The target is bacterial holo-[acyl-carrier-protein] synthase.

Target sequence: MIVGIGTDIVNIERIENLITKFGYKFLNRVFTHNEIIESQKFSSPKRSSYYLAKRFAAKEAYAKATGLGIRNKITFNQIEILNDSYGRPFIILHNNTKEQLTNAMPSNHVPRIHLSLSDEYPLAIAYVIIEAI

Starting nanobody, numbered sequentially along the chain: EVQLVESGGGLVQAGGSLRLSCAASGFAFSIPNDYWYRQAPGKEREWVAAILSGGRTYYADSVKGRFTISRDNSKNTVYLQMNSLKPEDTAVYYCNVVAQESRGNYESYWGQGTQVTVSS

The structures, and whether each change strengthens or weakens binding, are computational predictions that no measurement has confirmed.

The first mutant, Y35R/R56W/R103G/N105F, gives a large predicted loss against the starting design, our initial reference. Originally, Tyr35 in CDR1 rests on the target's Asn34, while Arg56 in CDR2 has no steady partner. In CDR3, Arg103 and Asn105 hydrogen-bond with the target's Arg112 and Pro111, respectively. The mutant cannot be placed reliably, so no single substitution can be blamed.

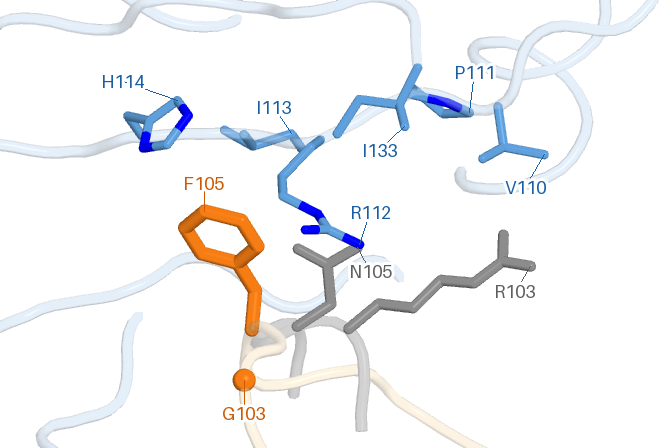
N105F and R103G near target Val110 to His114, with old side chains in gray, new ones in orange and target residues in blue. Here and below, any dashes link polar atoms that lie close in one sampled model; a bond that most other predictions lack is treated as absent in the text.

S108K, in CDR3, is expected to hurt. The serine only grazes the target's Ile92 and His94, whereas the lysine reaches Glu80 for a salt bridge and lies against His94. However, the binder's Asn33 loses its hydrogen bond to Glu38, Pro32 leaves Phe90, and Tyr37 leaves His33. This rearrangement apparently costs more than the new contacts return.

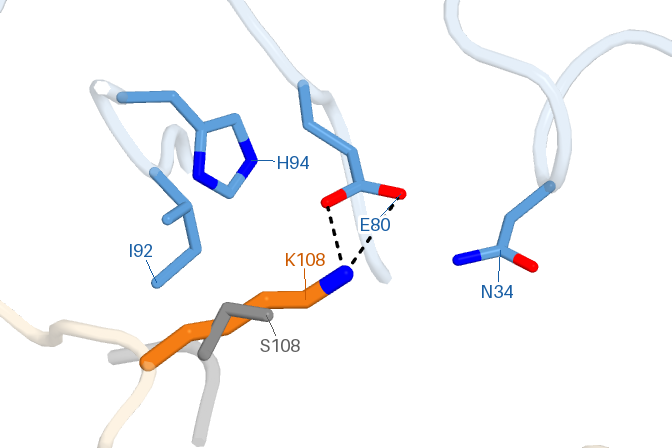
S108K with target Glu80, Ile92 and His94.

Y58N, in CDR2, brings a predicted gain and becomes the reference. The tyrosine leans on the target's Lys41, while the smaller asparagine merely brushes Ile37. The ring is evidently dispensable, but the contacts do not explain the improvement.

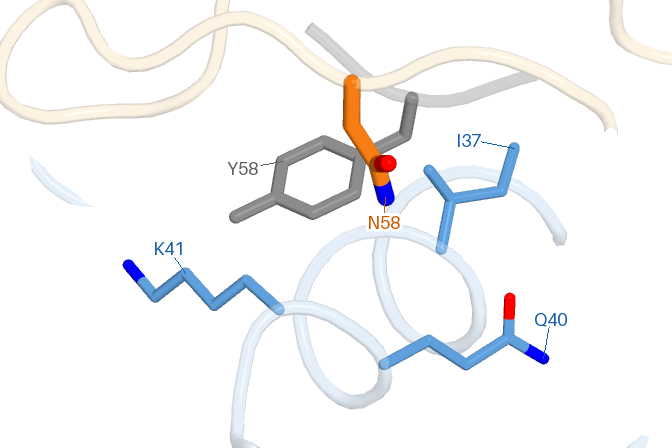
Y58N beside target Ile37, Gln40 and Lys41.

With E107V, the predicted loss is large. This CDR3 glutamate forms a salt bridge with the target's Lys98, and valine finds no lasting partner. The nanobody shifts, pulling its Tyr35 and Tyr37 off Asn34 and His33, despite fresh contacts from CDR2. I infer that the charge pair helps hold the whole binder in register.

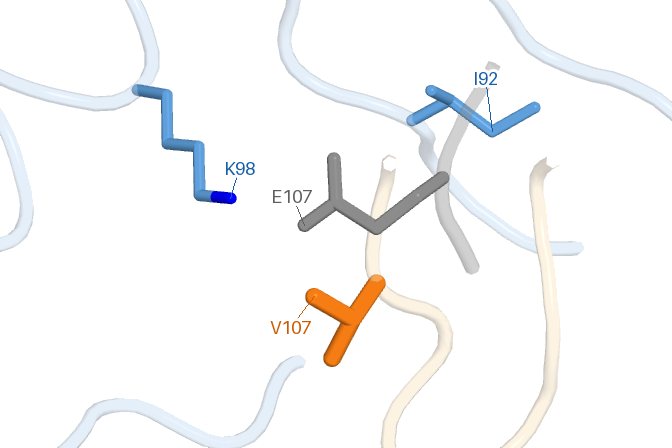
E107V with target Ile92 and Lys98.

Y35E/A50D/L52I/E107R is expected to hurt badly. In the reference, Tyr35 hydrogen-bonds to the target's Glu38, Ala50 skims Ile37, Leu52 lies against Glu38 and Lys41, and Glu107 pairs with Lys98. No dependable pose emerges for the mutant. Acids near Glu38 and an arginine facing Lys98 could all cause repulsion, but their effects cannot be separated.

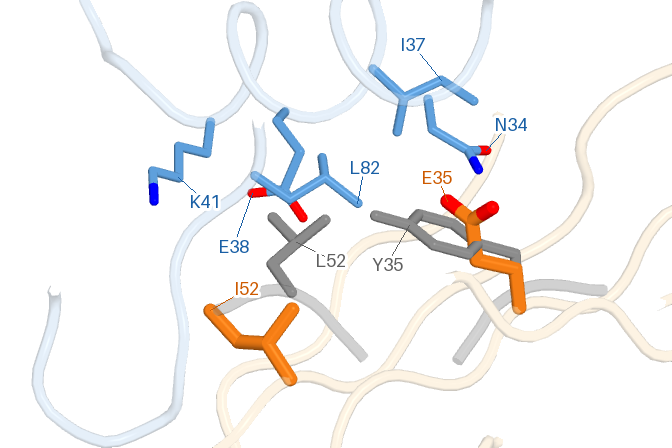
Y35E and L52I, overlaid on the earlier pose, near target Asn34, Ile37, Glu38 and Lys41.

S53H comes out as a predicted loss. In the reference model, this CDR2 serine hydrogen-bonds to the target's Glu38 and Lys41. Histidine instead settles against Asn83, Asp84 and Ser85, and that packing seems a poor exchange for the polar contacts.

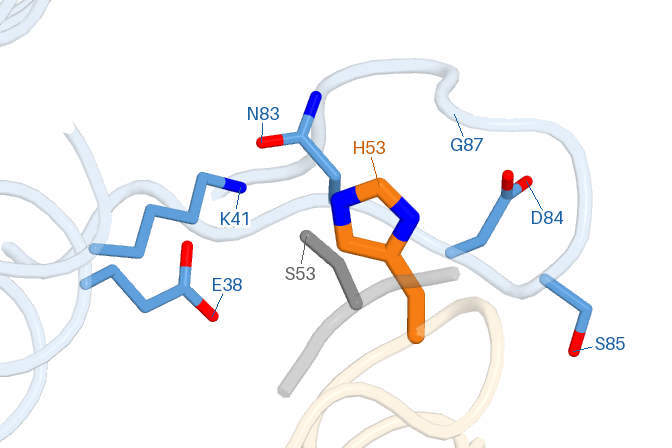
S53H among target Glu38, Lys41 and Asn83 to Ser85.

Next door, L52D is expected to help and is carried forward. Leucine only packs against the target's Glu38 and Lys41, whereas aspartate forms a salt bridge with Lys41, and the binder's Asn58 now touches that lysine too. The attraction presumably outweighs the cost of bringing an acid close to Glu38.

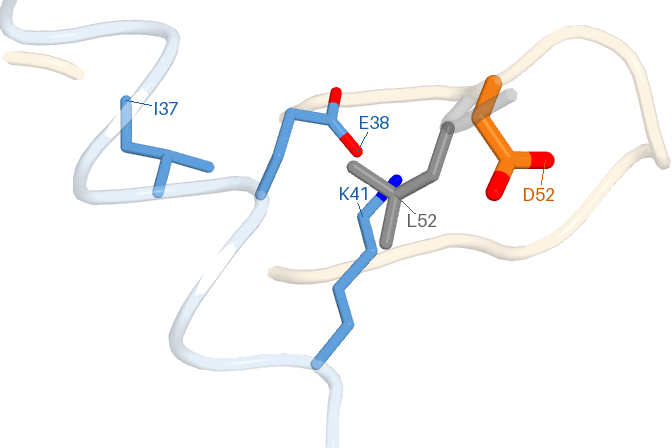
L52D with target Ile37, Glu38 and Lys41.

The CDR3 mutant V98I/S102R/R103L/N105Y yields a predicted gain, and all four substitutions enter the reference. The binder's Ile98 occupies the same hydrophobic patch as the valine, formed by the target's Leu82, Phe90 and Ile92, and may fill it better. Where Ser102 had no regular partner, Arg102 lies on Val110 and hydrogen-bonds to the Pro111 backbone, taking over contacts previously made from positions 103 and 105.

Leu103 keeps the main-chain hydrogen bond to the target's Arg112 and packs against it, while Tyr105 trades the asparagine's hydrogen bonds for packing on Pro111. The credit belongs to the set as a whole.

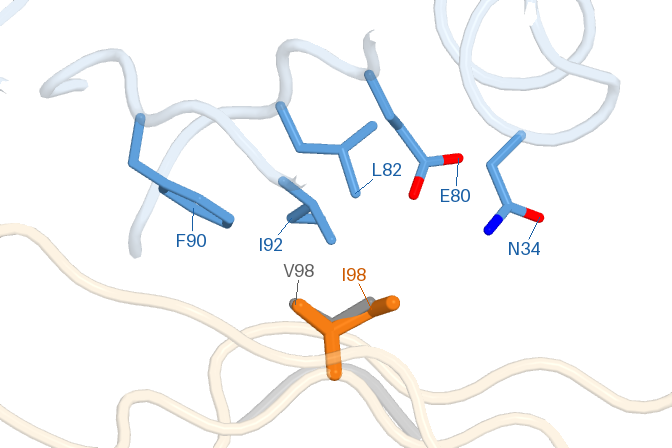
V98I with target Leu82, Phe90 and Ile92.

For Y35F/I98T/Y105A/Y106H, a large loss is predicted. The substitutions remove the hydroxyl that bonds to the target's Glu38, put a polar group at the hydrophobic patch, delete the ring on Pro111, and replace the tyrosine on Phe90 with a smaller, more polar ring. Any of these might matter, but the mutant's placement is too uncertain to read new contacts.

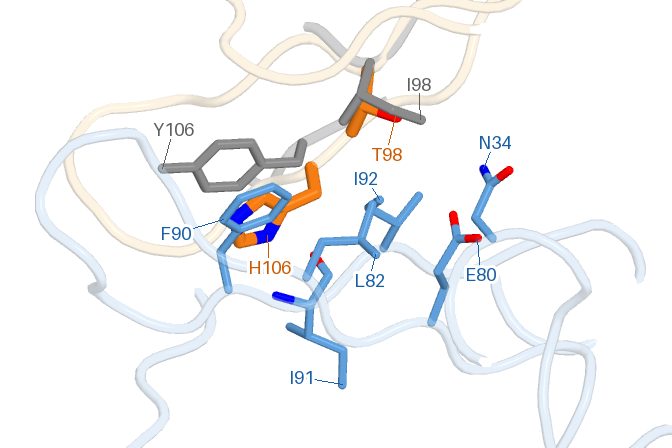
I98T and Y106H, overlaid on the earlier pose, near target Leu82, Phe90 and Ile92.

N33K, in CDR1, is a predicted gain and joins the reference. By now the asparagine only brushes the target's Glu38 and its surroundings, while lysine forms a salt bridge with that glutamate, despite the like charge of Lys41 nearby. As with Asp52, pairing with one of these opposite charges appears worth approaching the other.

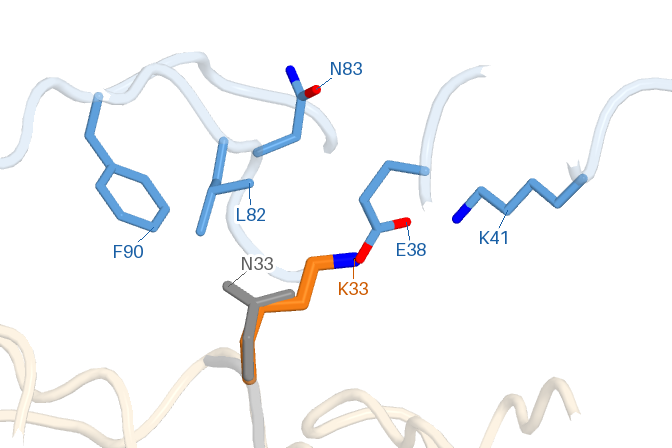
N33K with target Glu38, Lys41, Leu82, Asn83 and Phe90.

S30R/P32V/Q100L/L103G is expected to hurt. Binder positions 30 and 100 have no steady contact before or after. In CDR1, Pro32 sits against the target's Asp84 and Phe90, which valine scarcely reaches. Gly103 keeps the backbone bond to Arg112 but loses the packing, while the binder's Arg102 lets go of Val110 and Pro111, and Gly104 loses its backbone bond to Ile113. A looser CDR3 and weaker CDR1 packing are both plausible causes, despite added contacts with Leu82 and Ile92.

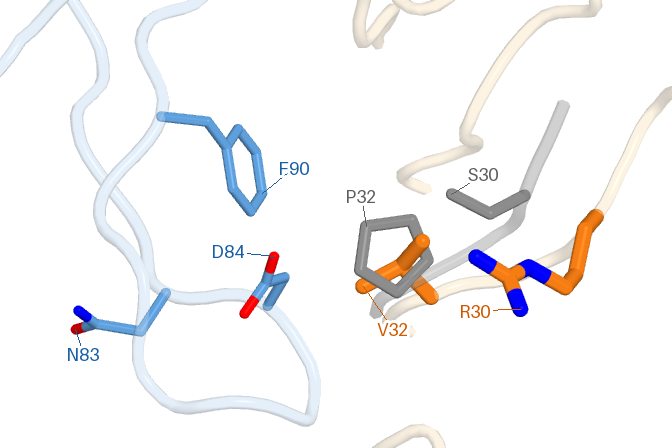
P32V and S30R near target Asn83, Asp84 and Phe90.

S53N leaves predicted binding essentially unchanged, so the serine stays. In the current reference it hydrogen-bonds to the target's Ser85. Asparagine does likewise and adds a bond to that residue's backbone, suggesting that either small polar side chain will serve.

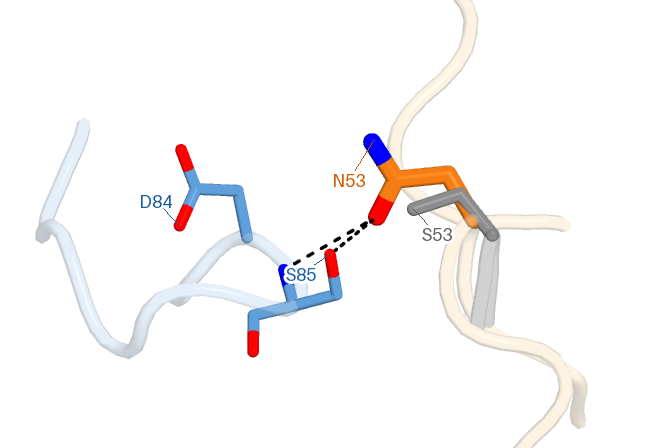
S53N beside target Asp84 and Ser85.

L103I is predicted to be neutral and is not adopted. Both isomers pack against the target's Arg112 and make the same main-chain hydrogen bond, so the branching seems unimportant.

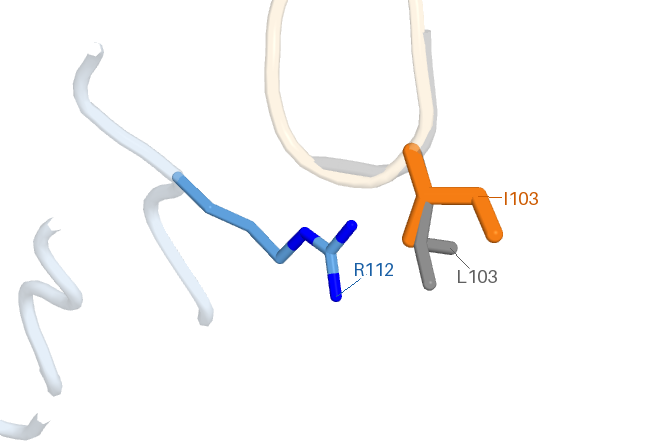
L103I against target Arg112.

Y106R produces a large predicted loss. Arginine still lies on the target's Phe90, as the tyrosine did, but further along CDR3, Arg102 releases Val110 and Pro111, and Gly104 loses its bond to Ile113. The aromatic ring probably supports the loop in a way that a flexible, charged chain cannot.

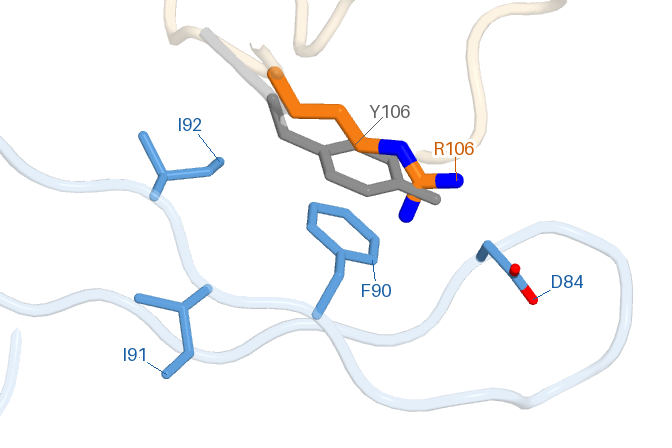
Y106R with target Asp84, Phe90, Ile91 and Ile92.

S108G is expected to weaken binding. Like serine, glycine makes only glancing contact with the target's Ile92 and His94. Some packing appears elsewhere, but the binder's Arg102 and Leu103 lose their hydrogen bonds to Pro111 and Arg112, and Pro32 leaves Asp84. Since lysine also disturbs distant contacts, Ser108 may matter mainly for how CDR3 sits.

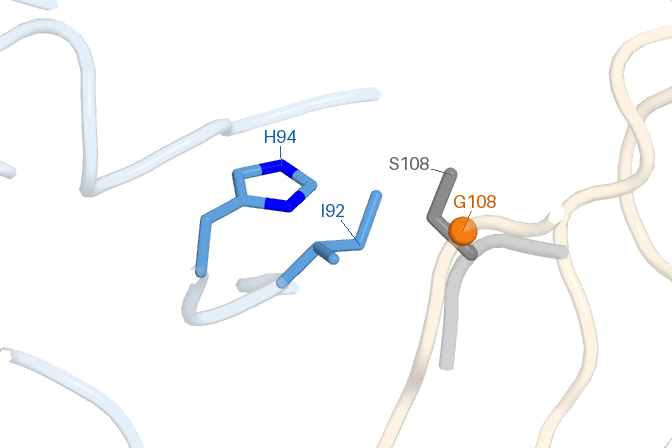
S108G near target Ile92 and His94.

With L103P, predicted binding is about the same, and leucine is retained. Proline gives up the packing on the target's Arg112 but preserves the backbone hydrogen bond, which suggests that the main chain matters more here than the side chain.

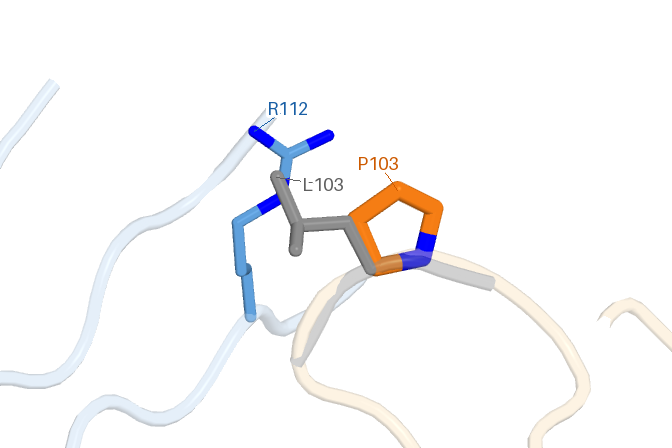
L103P beside target Arg112.

R56Q makes no appreciable predicted difference and is not kept. This CDR2 arginine just grazes the target's Ser85 and glutamine has no steady contact, as one would expect at the edge of the interface.

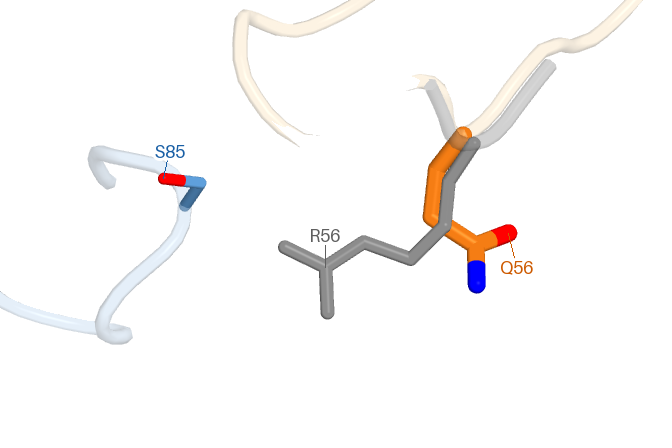
R56Q near target Ser85.

The best design overall carries N33K/L52D/Y58N/V98I/S102R/R103L/N105Y, with a confidently modelled interface and a large predicted gain over the start.

Final sequence: EVQLVESGGGLVQAGGSLRLSCAASGFAFSIPKDYWYRQAPGKEREWVAAIDSGGRTNYADSVKGRFTISRDNSKNTVYLQMNSLKPEDTAVYYCNVIAQERLGYYESYWGQGTQVTVSS

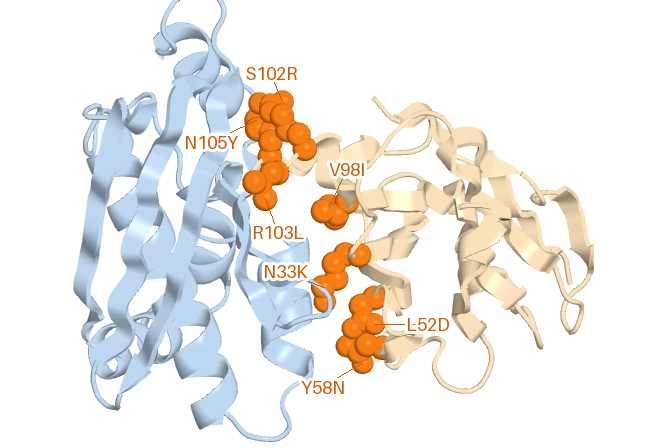
The final complex, with the target in pale blue, the binder in pale orange and the substituted side chains as orange spheres.

Along the target's helical stretch from His33 to Lys41, the predictions favor complementary charges and hydrogen bonds. Binder Lys33 and Tyr35 engage Glu38, Tyr37 and Asn96 bond to Asn34, and framework Trp47 covers Ile37. Aspartate is preferred to leucine at binder position 52, although its salt bridge to Lys41 is not evident in the final model. Asparagine is preferred to tyrosine at 58, and 53 suits a small polar residue.

On the target's strands, they favor an aliphatic side chain at binder position 98 against Leu82, Phe90 and Ile92, with Pro32 and an aromatic residue at 106 also meeting Phe90. Binder residues 102 to 105 should follow Val110 to Ile113, keeping the hydrogen bonds to the target's backbone, and leucine, isoleucine or proline will do at 103. An acid at 107 should face the target's Lys98.

The predictions argue against removing that acid, placing arginine at 106 or histidine at 53, and replacing Ser108 with lysine or glycine. Even a new salt bridge can bring a predicted loss when it comes at the expense of contacts elsewhere.